Biochemist: The target is a hemerythrin family protein from an Acidimicrobiales bacterium: MAFLDWTTQYDLGVTSMDAQHKALVASMNALHARAEAGAPGDELLRLVDSLADLTQRHFAAEEEHMERIGFPGLTSHKGIHVTLLDKLATHRADVAAKGAPDEKFFAFRRFWLTSHITGIDTKYAEHGAKATVAAAR

The starting design is a 92-residue minibinder: MRRRLERLMERVLDDPDNALDLMRAILRLLLRIARRREFDDDDEEERYIRRFKDAAEELYRRGRLDPSDRRFLRAYADYLLDDVRRRARERQ

Structure prediction before any mutation:
């Protein structure tokens, strides 16, 4: 069973961010598949670390994009990113102790990816579209 | 979805074994209703976000949320408050 199927509802219309969001979903699906297969704990932990690196790089790129377009919600959006990285670090410690991610790990990441993209990230996508139209005048 | 949001808001402090799940469900509804522009006005939206934030703080005070969950939920609430207040000013 897949962790999350990508659908067009997650497309922001910002090509680089959409590609990075797809990469995050793919990384989570790979981790989920290996966990369900009973993969060794050290393999699962390496996949969690790879996911953390990808997440950190994505947040940095997303914040640079928001800054470039003058998004007024940048500071509070960065605040959300800090808390998400804190949760991932907490979950990593749990995976290291238990040898595998549990259902709470996947439930949080599924909630985050779906609700954050569709409810929070859409705000900077809408702002960028308006800024582009205003600049063209 | 607004009726469901109200029912969850009324329940969340009274169902401590499911507090985090209920707070996540409330947040998901807040985000969907706001995206769909289905709140009656900005004041209603702000009141629900404040109730959500207050619930997170109260659940934390009662020992029902760990510090990372409290920070996560508060950060979303603060973002949503900032957003709705900015939108309200821009309607001038």
């Amino acid at each position: 069973m897949a962790f999350l199927d990508w659908t067009t509802q997650y497309d922001l219309g910002v090509t680089s961010m959409d590609a990075q969001h797809k990469a995050l979903v793919a990384s989570m699906n790979a981790l989920h598949a290996r966990a369900e297969a009973g993969a060794p704990g050290d393999e699962l932990l390496r996949l969690v670390d790879s996911l953390a690196d990808l997440t950190q790089r994505h947040f940095a790129a997303e914040e640079e994009h928001m800054e470039r377009i003058g998004f007024p919600g940048l500071t509070s959006h960065k605040g959300i990113h800090v808390t998400l990285l804190d949760k991932l670090a907490t979950h990593r410690a749990d995976v290291a102790a238990k040898g595998a991610p549990d259902e709470k790990f996947f439930a949080f990441r599924r909630f985050w990816l779906t609700s954050h993209i569709t409810g929070i990230d859409t705000k900077y996508a809408e702002h960028g579209a308006k800024a582009t139209v205003a600049a063209a005048r | 979805m607004r009726r469901r949001l109200e029912r969850l808001m009324e329940r969340v402090l009274d169902d401590p074994d499911n507090a985090l799940d209920l707070m996540r469900a409330i947040l998901r509804l807040l985000l969907r209703i706001a995206r769909r522009r289905e709140f009656d006005d900005d004041d209603e939206e702000e009141r629900y976000i404040r109730r959500f934030k207050d619930a997170a703080e109260e659940l934390y005070r009662r020992g029902r949320l760990d510090p990372s969950d409290r920070r996560f939920l508060r950060a979303y609430a603060d973002y949503l408050l900032d957003d709705v207040r900015r939108r309200a000013r821009e309607r001038q």

Where do they meet?

Structural biologist: The binder's helices 2 and 4 lie across a mostly helical patch of the target. Its hydrophobic residues include I80, L84, F108, F111 and I120, with charged D86, K87, K104 and K123 nearby and a loop at F71 to G73. Every structure and binding change here is computed, with nothing measured in a lab. Each trial is compared with the baseline, the best design so far.

Biochemist: The first trial is R32->E, at a helix 2 position with no lasting target contact. How does it change binding?

Structural biologist: Predicted binding stays as it is. The glutamate finds no partner either, which probably explains why reversing the charge matters so little.

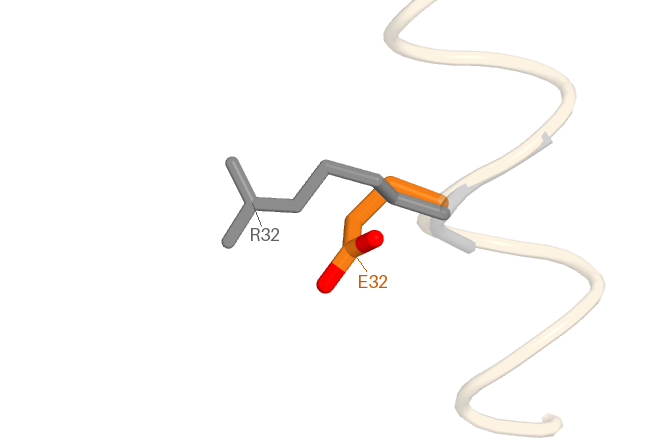
R32->E, with no target residue near enough to draw; close-ups show the old side chain in gray, the new one in orange and target residues in blue. These views use one predicted model apiece and draw its polar contacts as dashes; some don't hold up in repeat predictions, and the text doesn't count them.

Biochemist: In helix 4, D69 forms a salt bridge with the target's K87, A75 rests on its I80, and D82 grazes its S76. Does D69->F + A75->E + D82->R lose or gain affinity?

Structural biologist: It loses a great deal of predicted affinity, and the binder has no reliable placement. Removing a salt bridge and putting a charge against I80 could both hurt, but their effects can't be separated.

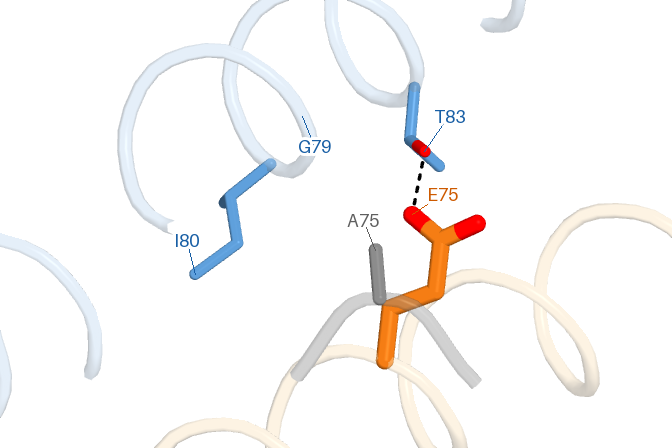
A75->E with the target's G79, I80 and T83.

Biochemist: Binder R24 lies on the target's F108 and F111, near the like-charged K87. Y79 reaches S76, H77, I80, I120 and K123, and R86 leans on P72. Does binding rise after R24->F + Y79->V + R86->I?

Structural biologist: No, it is predicted to fall. F24 and I86 keep the old packing, and binder D82 settles against S76, but V79 no longer reaches H77 or K123. Losing the ring is a plausible cause, though it isn't tested alone.

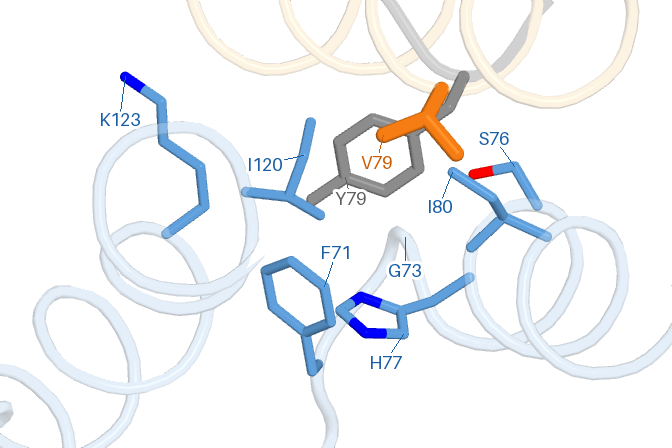
Y79->V with target residues including S76, H77, I80, I120 and K123.

Biochemist: L31, in helix 2, nestles against the target's S115, G119 and I120. What does L31->V do?

Structural biologist: It erodes predicted binding. Valine reaches only G119. Binder Y76 loses its contact with I80 and trades its hydrogen bond to H116 for one to the S115 backbone, while binder D66 pairs with K87. Valine seems too short to support the surrounding packing.

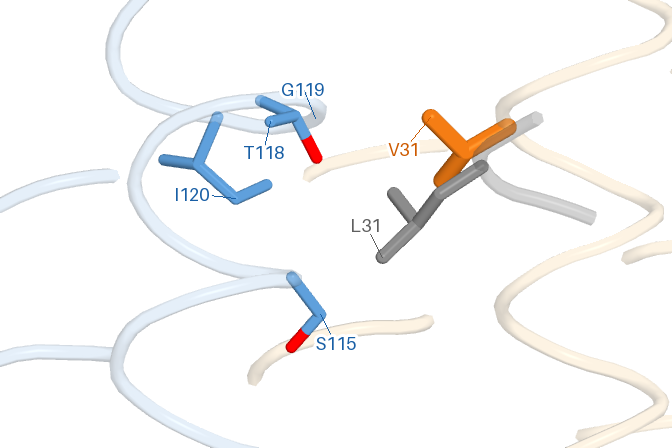
L31->V with the target's S115, T118, G119 and I120.

Biochemist: R35, a turn further along, only brushes the target's Q9, T118 and T122. Is affinity lost or gained with R35->E?

Structural biologist: The predicted loss is large. Glutamate makes no lasting contact, although binder D66 again pairs with K87. Such light contacts don't explain the size of the drop; this spot may prefer a positive charge.

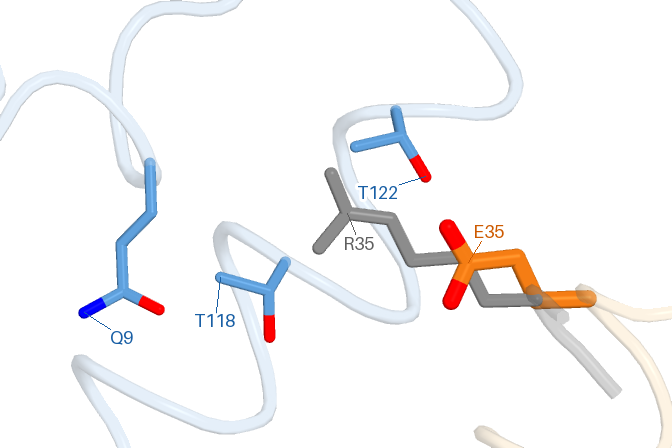
R35->E with the target's Q9, T118 and T122.

Biochemist: L20, in helix 2, has no regular partner on the target. Does binding rise with L20->E?

Structural biologist: Yes, it rises in the prediction, and this becomes the baseline. E20 forms a salt bridge with the target's K104, while binder R24 leaves F108. A polar side chain probably suits this lysine-lined edge better than leucine.

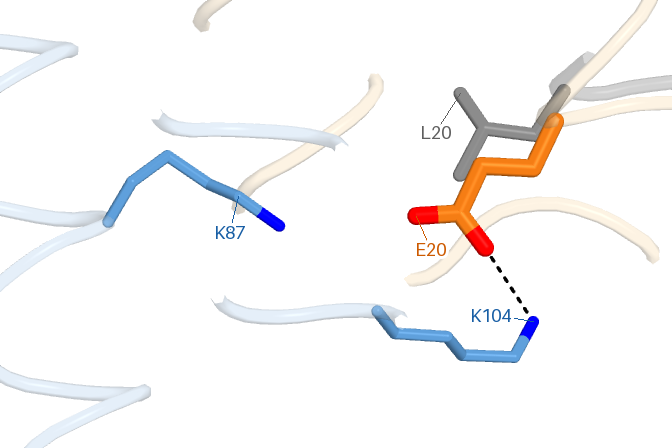
L20->E with the target's K87 and K104.

Biochemist: With E20 in place, L31 still touches the target's S115, G119 and I120. How does L31->V change binding now?

Structural biologist: It sharply erodes predicted binding. Valine again keeps only G119, and binder Y76 loses I80 and its hydrogen bond to H116. Binder A75 also leaves T83, and the D66 bridge to K87 reappears. The repeat supports a need for reach at position 31.

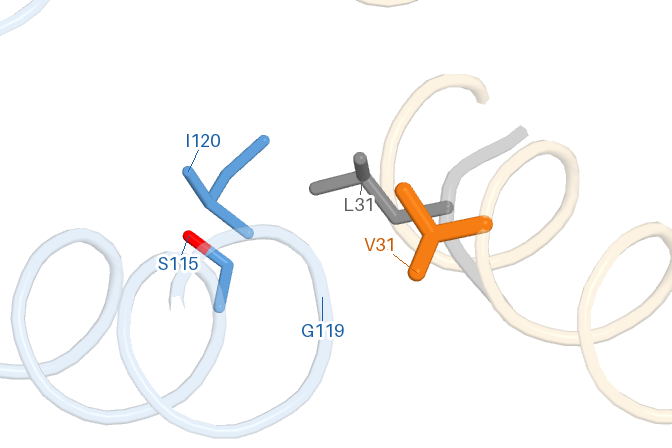
L31->V with the target's S115, G119 and I120.

Biochemist: S68, in helix 4, hydrogen bonds to the target's K87. Does S68->V lose or gain affinity?

Structural biologist: It gains predicted affinity and is carried forward. Valine packs against D86 and K87, and binder E20 adds a bridge to K87, though binder R28 slips off F111. Charged residues have nonpolar carbons too, and covering them may be worth more than an exposed hydrogen bond.

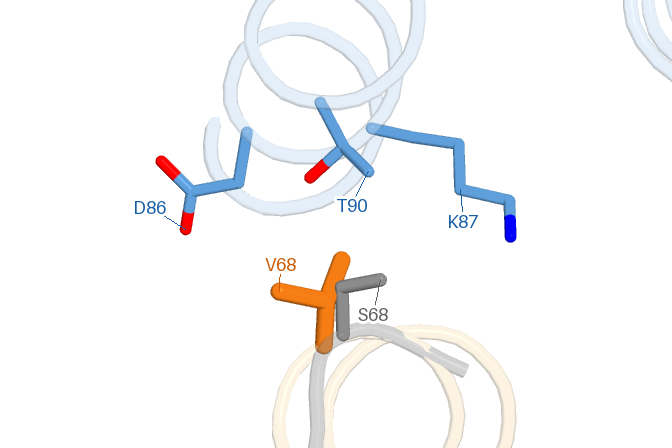
S68->V with the target's D86, K87 and T90.

Biochemist: Binder R35 now rests on the target's T118, and F72 on L84, F108 and F111. Y79 keeps its earlier partners and hydrogen bonds to the I120 backbone. Does binding rise after R35->K + F72->M + Y79->F?

Structural biologist: Yes, it is predicted to rise, and all three edits join the baseline. K35 hydrogen bonds to the T118 backbone. M72 gives up F111 but spans T83, L84, K87 and F108, and binder Y76 now reaches L84. F79 loses the hydrogen bond, keeps the packing and adds F71. The hydrophobic fit may be closer, but no single edit can take the credit.

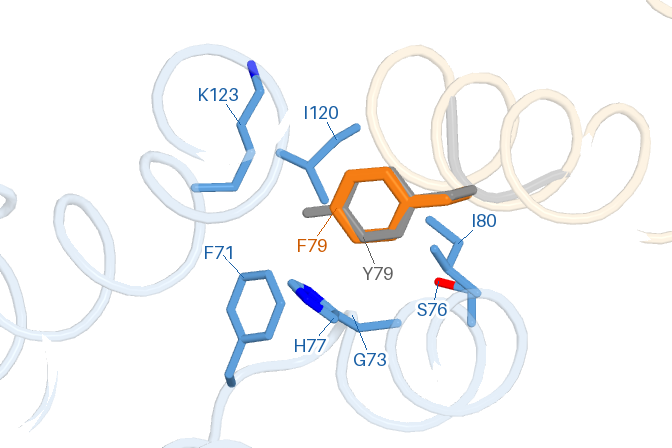
Y79->F with target residues including F71, S76, H77, I80, I120 and K123.

Biochemist: Back to L31, against the target's S115, G119 and I120. What does L31->I do to binding?

Structural biologist: It leaves predicted binding about the same, so leucine stays. Isoleucine loses S115 but holds G119 and I120. It branches like valine, so valine's problem is more likely its failure to reach I120.

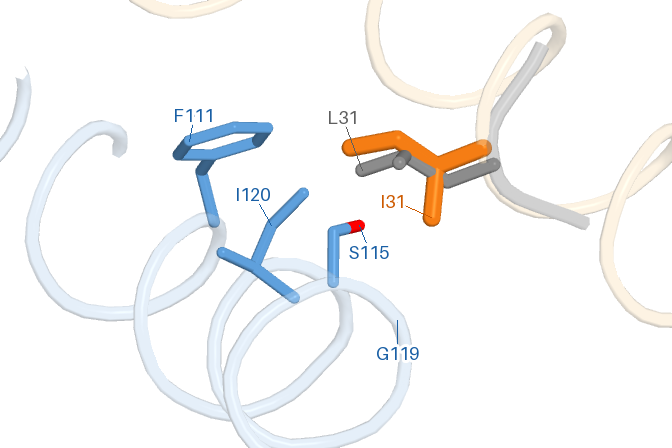
L31->I with the target's F111, S115, G119 and I120.

Biochemist: K35 hydrogen bonds to the backbone of the target's T118, while loop residue L65 and helix 4's A88 make no lasting contact. Is K35->R + L65->I + A88->I a loss or a gain?

Structural biologist: Neither, by the prediction, and the baseline stands. R35 lies against T118, both isoleucines stay clear of the target, and binder R71 loses its bridge to D86. Either basic residue seems acceptable at 35, although the accompanying edits could mask a difference.

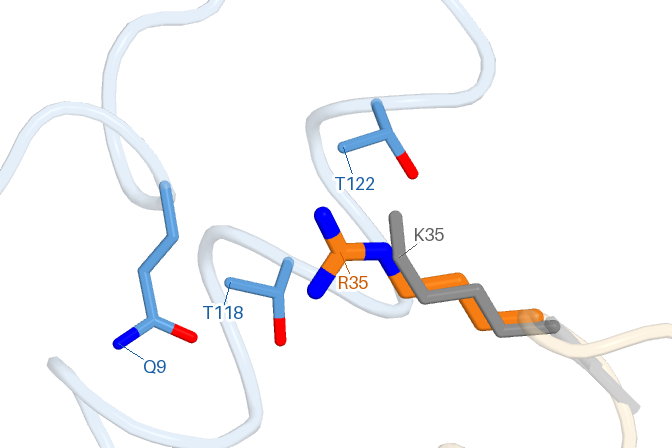
K35->R with the target's Q9, T118 and T122.

Biochemist: In helix 2, R24 lies on the target's F111, L31 on S115, G119 and I120, and K35 bonds to T118. Does binding rise with R24->S + L31->A + K35->E?

Structural biologist: No, the computed binding falls. S24 loses contact, A31 merely skims F111 and S115, and E35 skims T118. Binder L30, A34 and V68 pick up contacts, but E20 loses its salt bridges and Y76 leaves L84. This fits the earlier results at 31 and 35, without isolating either.

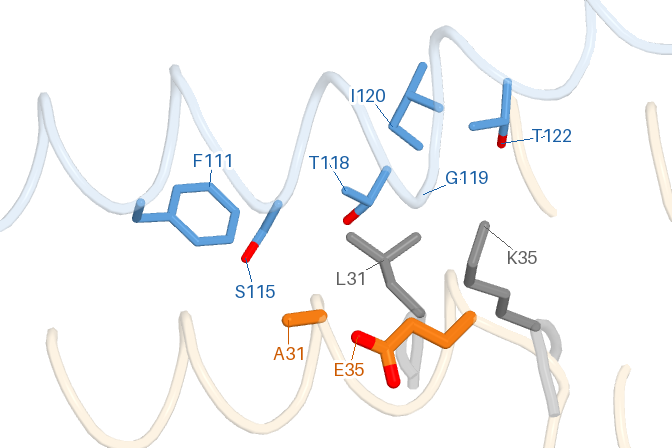
L31->A + K35->E with target residues including F111, S115, T118, G119 and I120.

Biochemist: E6 sits in helix 1, with no steady hold on the target. How does E6->I affect binding?

Structural biologist: Predicted binding is essentially unchanged, and the edit isn't kept. Isoleucine is also away from the interface, so it presumably has nothing to offer there.

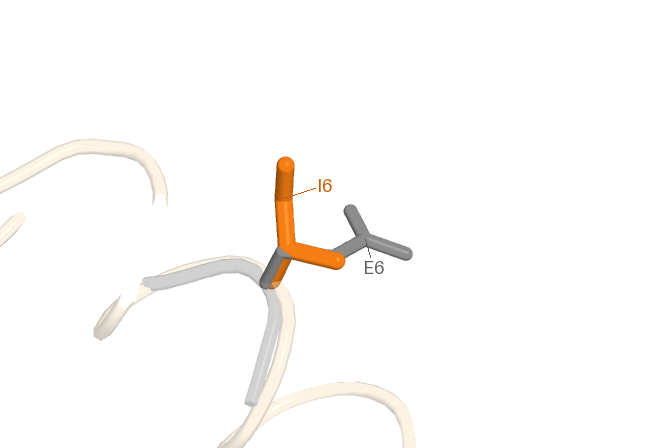
E6->I, with no target residue near enough to draw.

Biochemist: R28, in helix 2, now only grazes the target's F111, T114 and S115. Does R28->K lose or gain affinity?

Structural biologist: Neither is predicted, so arginine remains. Lysine packs against F111, but keeps the same charge at what seems a peripheral position.

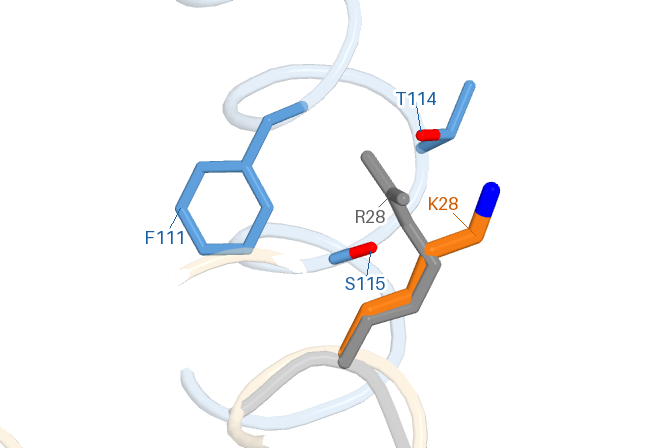
R28->K with the target's F111, T114 and S115.

Biochemist: Y76, in helix 4, touches the target's I80, L84, F111, H116 and I120, and hydrogen bonds to H116. Does binding rise after Y76->L?

Structural biologist: No, it is expected to fall. Leucine keeps I80 and I120 and meets W112, but loses the rest. Binder V68 and L80 gain contacts, while L31 leaves I120 and E20 loses its bridges. Hydrophobicity alone apparently can't replace a broad ring tipped with a hydroxyl.

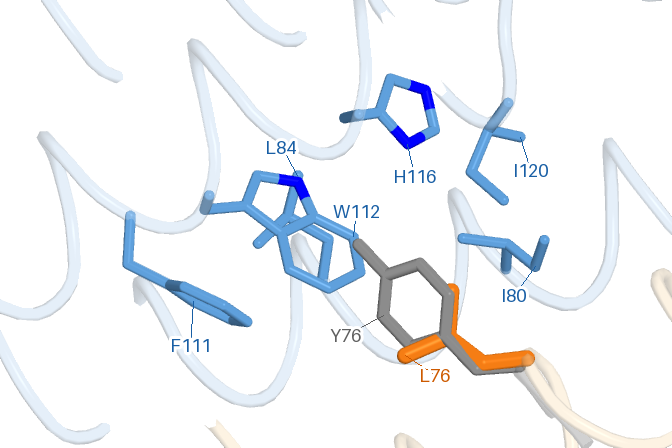
Y76->L with the target's I80, L84, F111, W112, H116 and I120.

Biochemist: L27, in helix 2, rests on the target's F111. What is the effect of L27->V?

Structural biologist: It weakens predicted binding. Valine still touches F111, but binder Y76 loses packing with L84 and H116, and R86 loses a hydrogen bond to the P72 backbone. Leucine's bulk may help seat the binder as a whole.

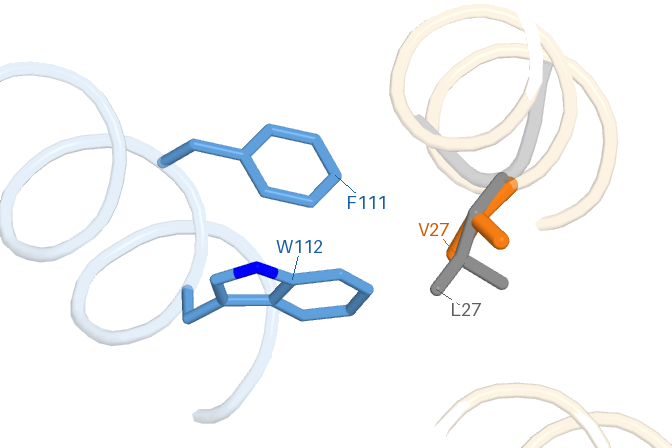
L27->V with the target's F111 and W112.

Biochemist: That R86, late in helix 4, both leans on the target's P72 and bonds to its backbone. Does R86->L cost or add affinity?

Structural biologist: Neither, in the model, and the baseline is retained. Leucine keeps the packing, and binder E90 gains a salt bridge with the target's K130. The hydrogen bond seems dispensable, or the new bridge offsets its loss.

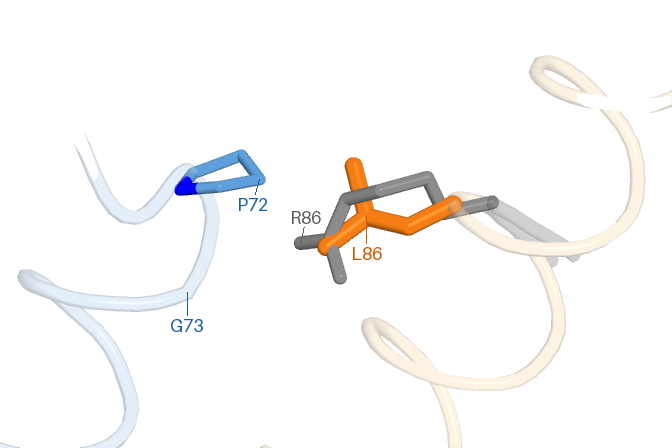
R86->L with the target's P72 and G73.

Biochemist: Binder E20 forms salt bridges with the target's K87 and K104. Does binding rise with E20->Q?

Structural biologist: No, it stays flat in the prediction, and E20 is kept. Glutamine has no lasting contact, and binder K35 loses its hydrogen bond to T118. So the earlier gain may owe more to replacing leucine with something polar than to the bridges, though the baseline has changed since.

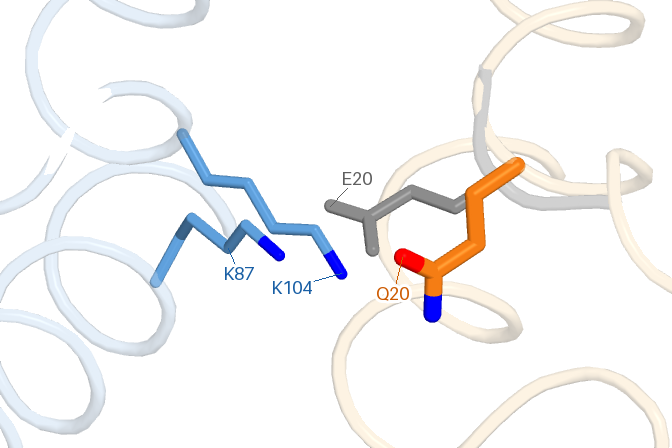
E20->Q with the target's K87 and K104.

Biochemist: Binder Y76 sits among the target's I80, L84, F111, H116 and I120, R86 holds P72, and R87 is near the like-charged K123. How does Y76->R + R86->N + R87->F change binding?

Structural biologist: It severely erodes predicted binding, leaving no trustworthy arrangement of the complex. A charge in the hydrophobic centre is the likeliest cause, but the other edits may contribute.

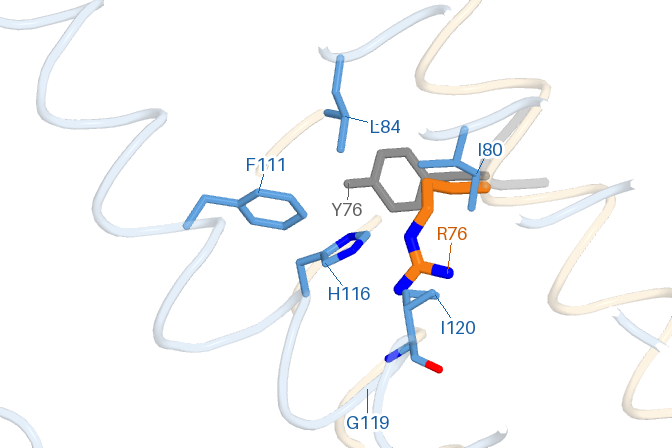
Y76->R, overlaid on the baseline's pose, with target residues including I80, L84, F111, H116 and I120.

Biochemist: Which design is best overall?

Structural biologist: The one carrying L20->E + R35->K + S68->V + F72->M + Y79->F. It is predicted to bind far better than the start, with a confidently modelled interface. Its sequence is: MRRRLERLMERVLDDPDNAEDLMRAILRLLLRIAKRREFDDDDEEERYIRRFKDAAEELYRRGRLDPVDRRMLRAYADFLLDDVRRRARERQ

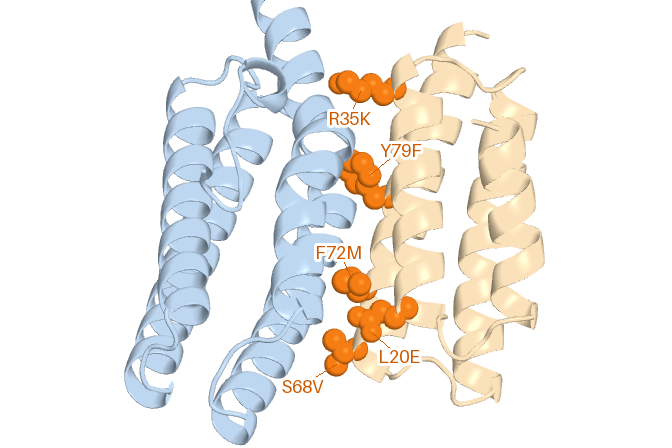
The final complex, with the target in pale blue, the binder in pale orange and side chains that differ from the start as orange spheres.

Biochemist: What does this target want from a binder?

Structural biologist: The predictions favor a well-filled hydrophobic centre. That means tyrosine at binder position 76, covering the target's I80, L84 and I120 and bonding to H116, leucine at 27 against F111, and leucine or isoleucine at 31 to reach I120. The best design adds methionine at 72 and phenylalanine at 79, though their support comes from combined edits.

At the rim, they favor valine at 68 against the target's D86 and K87, a polar residue at 20, and lysine or arginine at 35. Binder D69, R71 and D83 pair with the target's K87, D86 and K123, but none is tested alone. Positions 6, 28, 32 and 86 tolerate the substitutions tried.

They argue against shrinking 27, 31 or 76 and against glutamate at 35. More tentatively, they also disfavor losing the ring at 79 or placing a charge at 75 or 76.